**Engineer:** The target is holo-[acyl-carrier-protein] synthase from Bacilli.

Target sequence: MIYGIGVDVTDLARIQAAQEKNSGFAVKILTPTELANYQQLDGRRAVEYLSGRFSAKESYSKAFGTGLGKVALQDVEILNNELGKPILTKHPFSGQAFVSISHSETLVFTEVILEKEGPERDDR

Starting nanobody sequence: QVQLVESGGGMVQPGGSLRLSCAASGFTIKDDLMSWVRRAPGKGPEWVSVIAGPEAAISYADSVEGRFTISRDNAKNTLYLQMNSLKPEDTALYYCARTRYRGGRRTIYWGQGTQVTVSS

Backbone model:
Amino acid sequence: MIYGIGVDVTDLARIQAAQEKNSGFAVKILTPTELANYQQLDGRRAVEYLSGRFSAKESYSKAFGTGLGKVALQDVEILNNELGKPILTKHPFSGQAFVSISHSETLVFTEVILEKEGPERDDR
Amino acid sequence: QVQLVESGGGMVQPGGSLRLSCAASGFTIKDDLMSWVRRAPGKGPEWVSVIAGPEAAISYADSVEGRFTISRDNAKNTLYLQMNSLKPEDTALYYCARTRYRGGRRTIYWGQGTQVTVSS
């Protein structure tokens, strides 16, 4: 059963400007592992990575619905699997979480779906 | 011109403590991402910790969290790393680094490093 869906659209240029205005921007958004990966990137790839992670965490928060608690940026982690697909490797929701990240020349689009695993045996 | 000068390294027994310093000149330490990076014998560089921005946003590598504390004194333009509960695997050349992103492009300035050796 779908628990929640969140979507977000973020402007790459605004994220780039935010990081350049305050060098702590990425450090506050990214988990230690994400930050290590980000620091290996340069140019447009760095901006896309930071923007994608920012947007995906916004989508996650929206999908979670800010129900009984707040979702901290450090409680959500998105890493790429062996196929290069983004996956949520750390998050507070007890069920399954799915993420999609897409880019245009100026924007990043993200979607997070949270699926409740409750009585999964009943969905057979 | 940008300069970073590390100091405070030395030999220490396991479980001991050291405090590293990095004196910065040619820029305001508060404005950029400042980090400690270490290179163990025969290994590549390993990011250790970062402090960034006027709000002092901090992050640590998992291997040092809870044992190391990064800090800065903006008045002295100096970065610090307090290293407690040191282990033999912490033996490395420790570098202070300044990282800037401009137009998404990364520029890194390095110091010469200070040696930390942890052995019985």

All structures and binding changes discussed here are computational predictions, not experimental observations.

Numbering sequentially along each chain, what does Y101N in the binder's CDR3 do?

**Analyst:** It is predicted to diminish binding. The tyrosine rests against the target's Y38, whereas the asparagine design has no reliably modelled position on the target. A short amide probably cannot supply the broad contact surface of an aromatic ring. The starting sequence remains the template, the best design so far on which each replacement is made.

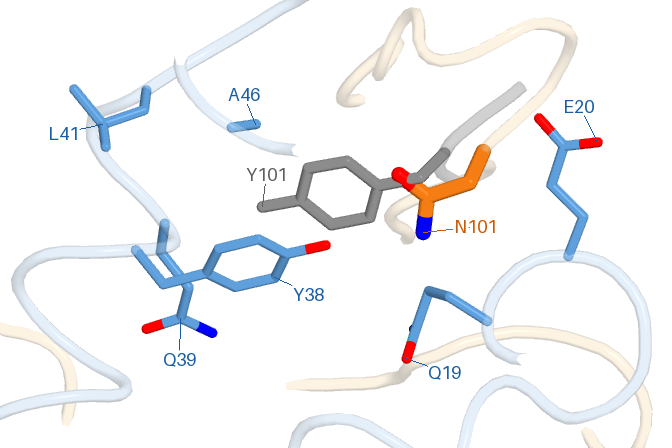
Y101N, with the old side chain in gray, the new one in orange and target residues, including Q19, Y38 and A46, in blue. These views use one predicted model apiece and draw its polar contacts as dashes; the text follows the consensus of the predictions, so the two can differ.

**Engineer:** What about G104R, further along CDR3?

**Analyst:** That is predicted to be severely damaging. The glycine backbone forms hydrogen bonds with the target's E20 and with the backbone of its G43. With arginine, the arrangement of the complex becomes uncertain. Glycine's small size and flexibility may be what lets the two main chains approach so closely, and G104 stays.

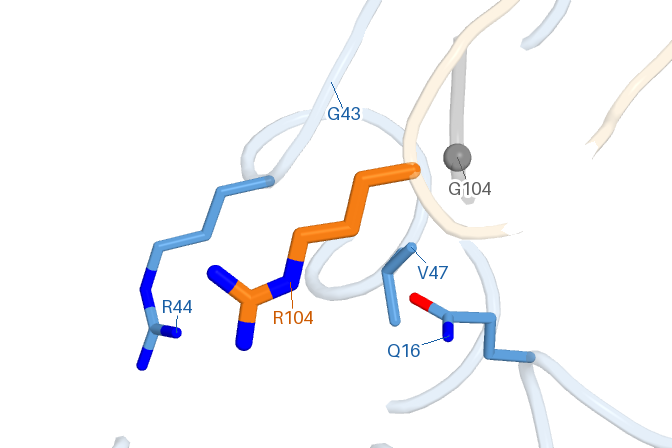
G104R beside target residues Q16, G43, R44 and V47.

**Engineer:** How does A52L in CDR2 fare?

**Analyst:** It is predicted to diminish binding sharply. Alanine's methyl group sits against the target's S23, and the leucine design cannot be placed with confidence. The likely problem is space, since a branched side chain needs much more room than a methyl. The template keeps alanine.

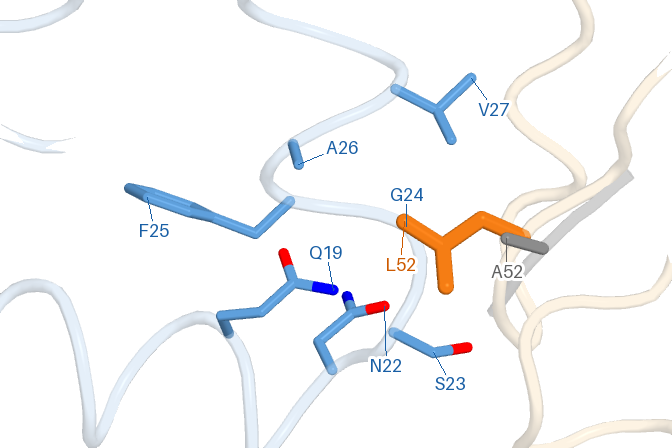
A52L overlaid on the template's pose, near target residues S23, G24 and V27.

**Engineer:** And G53T, right next to it?

**Analyst:** The replacement is predicted to be highly damaging. Binder G53 makes a hydrogen bond from its backbone to the target's S23, but no dependable complex emerges with threonine. Branching so near the main chain could crowd the target or distort the loop that presents this bond. Glycine is retained.

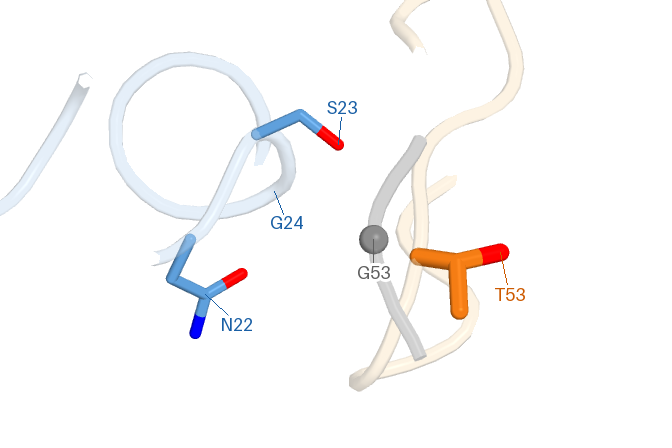
G53T with target residues N22, S23 and G24.

**Engineer:** What happens with E55Y, also in CDR2?

**Analyst:** Binding is predicted to diminish greatly. The glutamate forms a salt bridge with the target's K28, while the tyrosine design has no convincing bound arrangement. Tyrosine can form hydrogen bonds but lacks the negative charge, which suggests that charge pairing matters here. E55 stays.

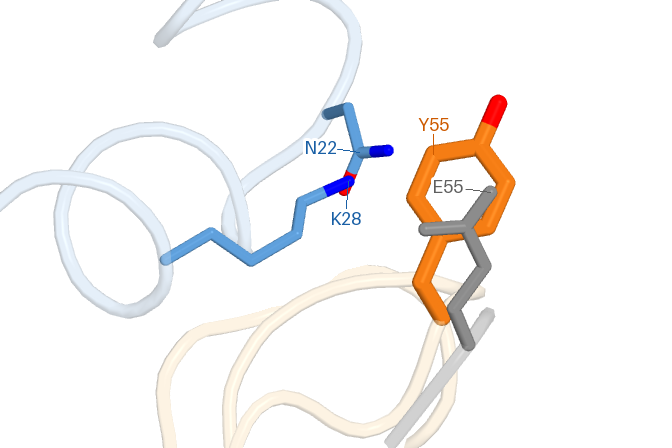
E55Y overlaid on the template's pose, with target residues N22 and K28.

**Engineer:** Back in CDR3, what is the effect of Y101W?

**Analyst:** It is predicted to boost binding. Tryptophan preserves the contact that tyrosine makes with the target's Y38 and also reaches its A46. The larger, two-ring side chain appears to cover more of this helical surface while remaining flat and aromatic. This design becomes the template.

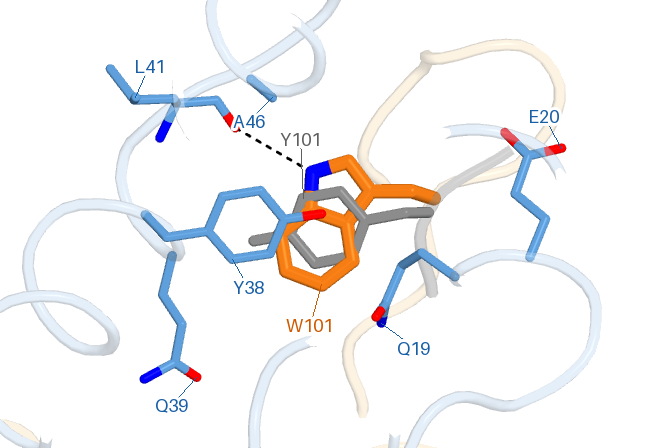
Y101W among target residues Q19, Y38, L41 and A46.

**Engineer:** How does G53R in CDR2 compare with that template?

**Analyst:** Arginine is predicted to be very damaging. The template has glycine's backbone hydrogen bond to target S23, while the new design's placement is unresolved. Both a short branched residue and a long flexible one fare badly here, so the position may leave little room for any side chain. The template is unchanged.

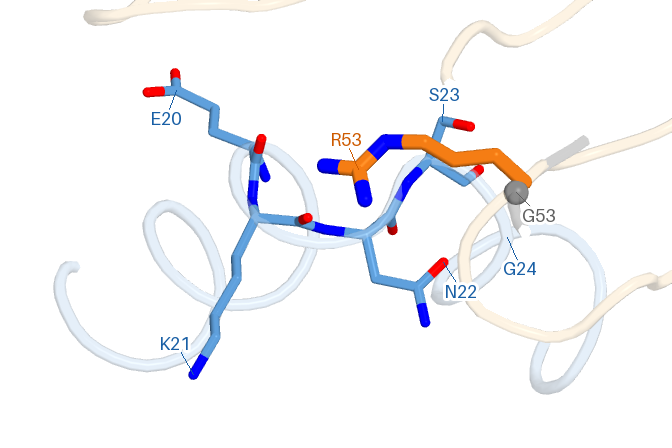
G53R overlaid on the template's pose, alongside target residues E20 through G24.

**Engineer:** What does W101L do in CDR3?

**Analyst:** It is predicted to diminish binding substantially. Tryptophan lies against the target's Y38 and A46, and leucine yields no trustworthy model of the complex. Hydrophobic character alone seems insufficient, perhaps because leucine has neither the reach nor the flat face of the ring system. W101 carries forward.

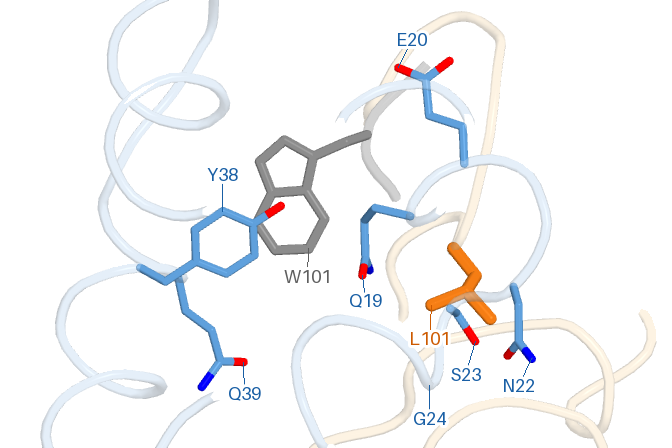
W101L overlaid on the template's pose, near target residues Q19, Y38 and Q39.

**Engineer:** And R106N, in the same loop?

**Analyst:** This design is predicted to be strongly damaging to binding. Arginine's side chain donates a hydrogen bond to the backbone of target Q39 and lies against target D42, while its own backbone also bonds to D42. Asparagine keeps only that last interaction, probably because it is too short for the others. Elsewhere, the binder's framework residue W47 loses contact with target P32. The template keeps arginine.

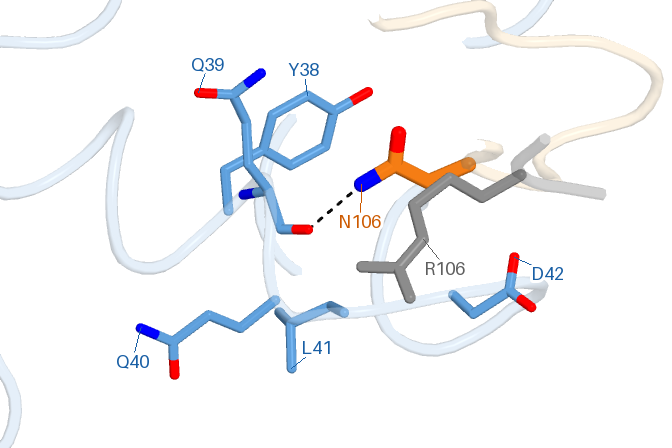
R106N with target residues Y38 through D42.

**Engineer:** What is the outcome for S59D in CDR2?

**Analyst:** Aspartate is predicted to diminish binding severely. The serine only grazes the target's V27, P32 and L35, yet the new design has no clear position on the target. Those neighbors are nonpolar, so a negative charge might lose water there without gaining a partner. Serine stays.

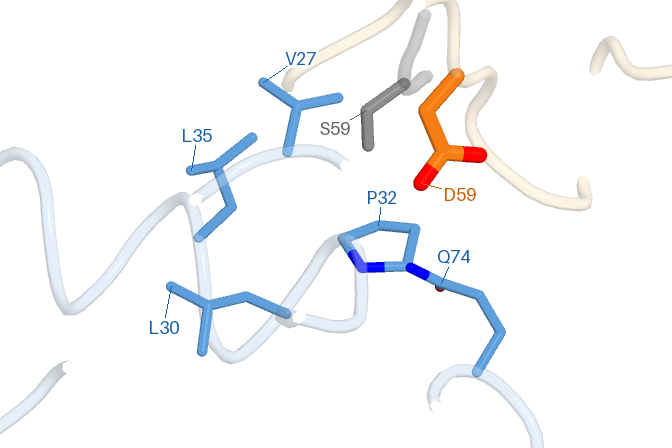
S59D near target residues V27, P32 and L35.

**Engineer:** What about S59G at the same position?

**Analyst:** It is predicted to be damaging, though less so than aspartate. Glycine retains a faint contact with target V27 but no longer reaches P32 or L35. Such light contacts do not clearly explain the result, and extra backbone flexibility may contribute. The template still has S59.

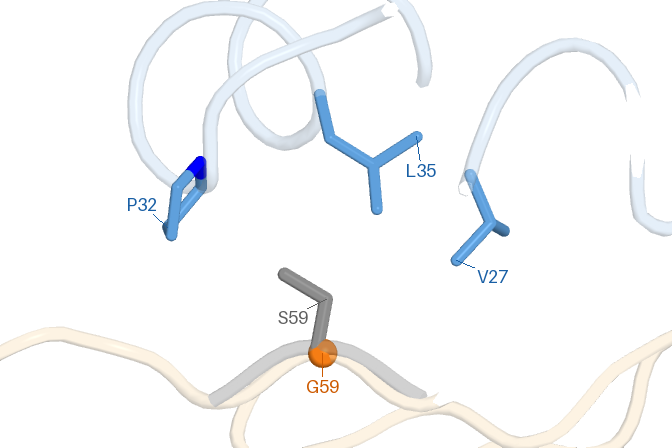
S59G with target residues V27, P32 and L35.

**Engineer:** Turning to CDR1, how does L33Q fare?

**Analyst:** The replacement is predicted to be advantageous. Leucine brushes the target's S23, V27 and Q39, while glutamine brushes Q19, S23 and Q39. Both touch only lightly, so the contacts leave the gain largely unexplained. An amide may simply suit these mostly polar surroundings better. The new template carries Q33 and W101.

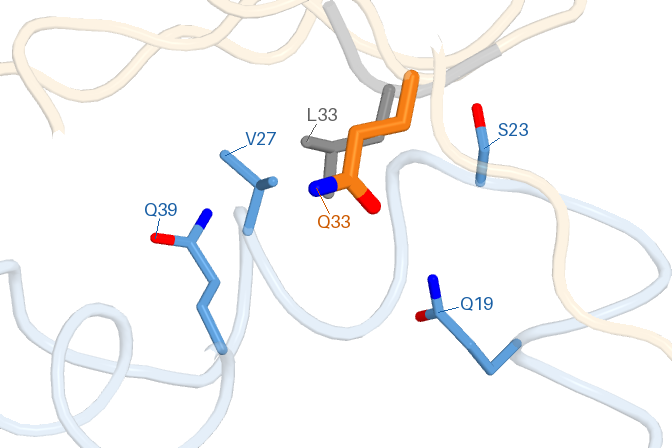
L33Q among target residues Q19, S23, V27 and Q39.

**Engineer:** With that template, what does W101Y do in CDR3?

**Analyst:** Returning to tyrosine is predicted to diminish binding. Tryptophan now contacts the target's Q19, Y38 and A46, whereas tyrosine meets only Y38. This agrees with the earlier comparison and supports the idea that the larger ring helps by spanning more surface. Tryptophan is kept.

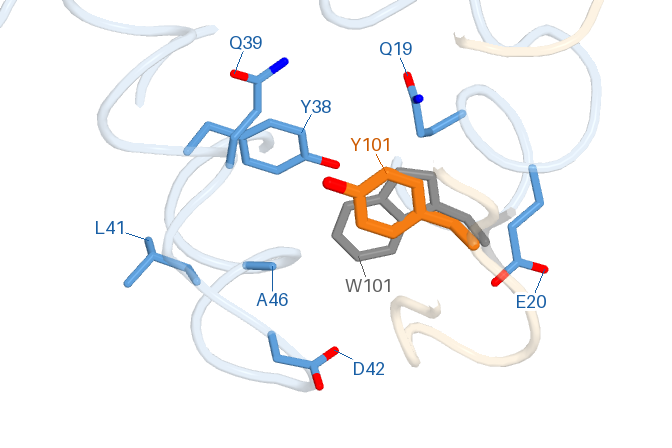
W101Y beside target residues Q19, Y38 and A46.

**Engineer:** What about R106E in CDR3?

**Analyst:** Glutamate is predicted to be severely damaging. In this template, arginine donates hydrogen bonds to the backbone of target Q39 and L41, as well as making both its contacts with D42. The glutamate design gives no reliable complex. A carboxylate cannot donate to backbone carbonyls, and it may also be repelled by the acidic D42. The replacement is not adopted.

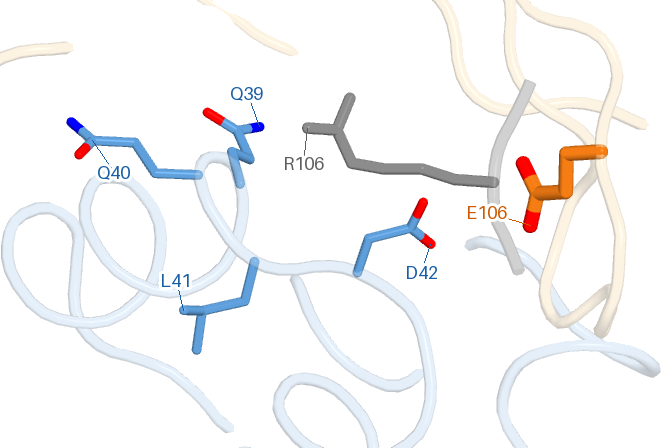
R106E overlaid on the template's pose, with target residues Q39 through D42.

**Engineer:** How does Q33S in CDR1 turn out?

**Analyst:** Binding is predicted to diminish markedly. Glutamine makes only glancing contact with the target's Q19, S23 and Q39, but with serine the binder's placement becomes doubtful. Those contacts do not account for so large an effect. Polarity alone seems not to be enough, and glutamine's length may help fill space or support nearby loops. Q33 stays.

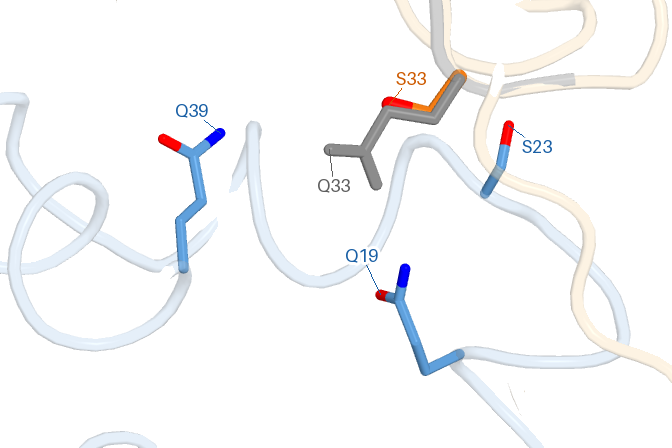
Q33S overlaid on the template's pose, with target residues Q19, S23 and Q39.

**Engineer:** And R106K in CDR3?

**Analyst:** Lysine is predicted to boost binding. Like arginine, it forms hydrogen bonds to the backbone of target Q39 and L41, rests against D42 and bonds to D42 through its own backbone. The matching contacts do not reveal why lysine does better. Taken with asparagine and glutamate, though, it suggests that this site suits a long, positively charged donor. K106 joins Q33 and W101 in the template.

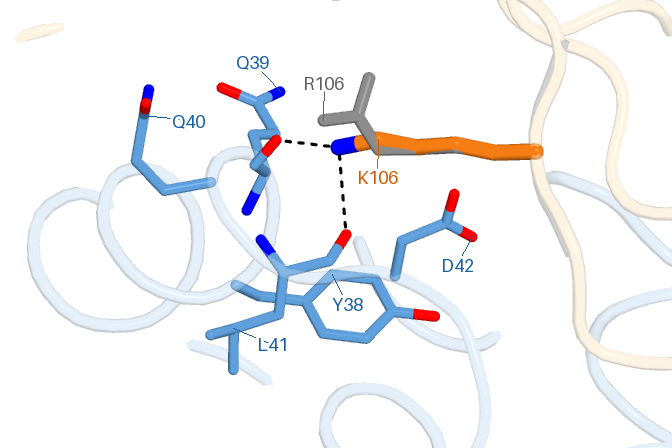
R106K alongside target residues Y38 through D42.

**Engineer:** What does A57V do in CDR2?

**Analyst:** It is predicted to be tolerated, leaving binding essentially unchanged. Alanine contacts the target's V27 and K28, and valine keeps both while adding G24. There appears to be room for a slightly larger nonpolar group, but the extra contact brings no evident benefit. The template retains A57.

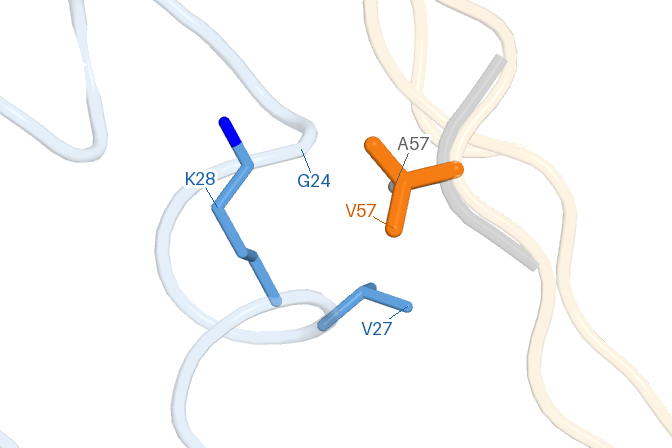
A57V with target residues G24, V27 and K28.

**Engineer:** How about A52D in the same loop?

**Analyst:** That is predicted to be highly damaging. Alanine fits against target S23, while the aspartate design cannot be positioned reliably. Since nonpolar leucine also fares badly, size is the simplest shared explanation, with burial of a charge a possible added cost. Alanine stays.

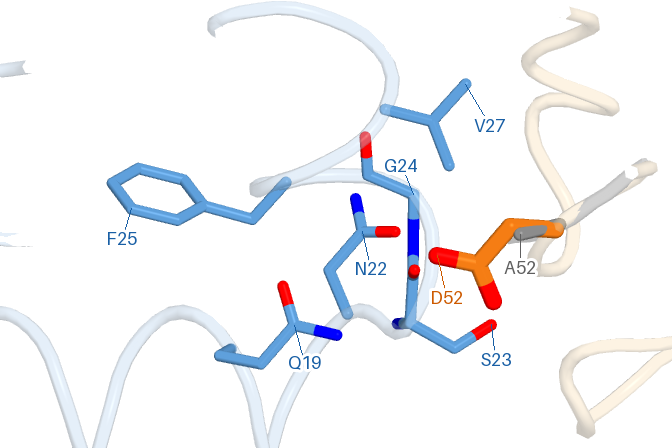
A52D overlaid on the template's pose, near target residues S23, G24 and V27.

**Engineer:** Which design is best overall?

**Analyst:** The one combining L33Q, Y101W and R106K. Together these are predicted to boost binding greatly over the start, and the interface is modelled with confidence.

Final sequence: QVQLVESGGGMVQPGGSLRLSCAASGFTIKDDQMSWVRRAPGKGPEWVSVIAGPEAAISYADSVEGRFTISRDNAKNTLYLQMNSLKPEDTALYYCARTRWRGGRKTIYWGQGTQVTVSS

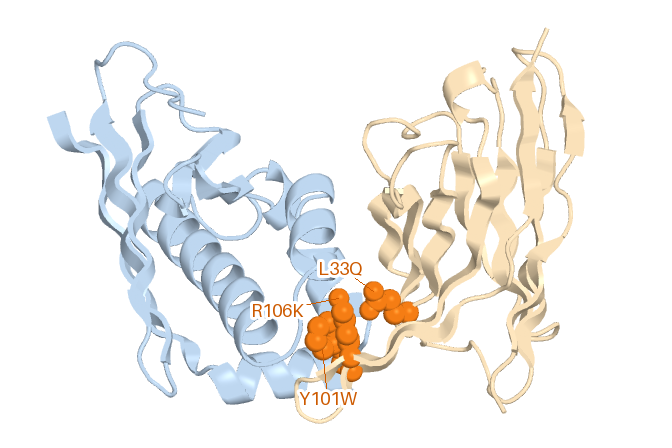
The whole final complex, with the target in pale blue, the binder in pale orange and the side chains that differ from the start as orange spheres.

**Engineer:** What does this target want from a binder?

**Analyst:** In CDR3, the predictions favor a large aromatic at 101, with tryptophan spanning the target's Q19, Y38 and A46. At 106 they favor a long, positive side chain, preferably lysine, that reaches the backbone of target Q39 and L41 beside D42. Between those positions, the backbones of binder G103 and G104 bond to target E20, and G104 also pairs with target G43.

Around the target's S23, they favor a close fit, with backbone hydrogen bonds from binder D31, Q33 and G53 and a small alanine at 52. Glutamine is preferred to leucine or serine at binder position 33. The binder's acidic E55 pairs with target K28, its V50 and A57 cover target V27, and its framework W47 lies across target P32, L35, A36 and Q39. For binder D31, W47, V50 and G103, the evidence is modelled contact alone, as no design replaces them.

The predictions disfavor added bulk at binder positions 52, 53 and 104, although 57 accepts valine. They also argue against trading the charge at 55 for tyrosine, shrinking the side chain at 101, placing a short or acidic residue at 106, and exchanging the serine at 59 for aspartate or glycine.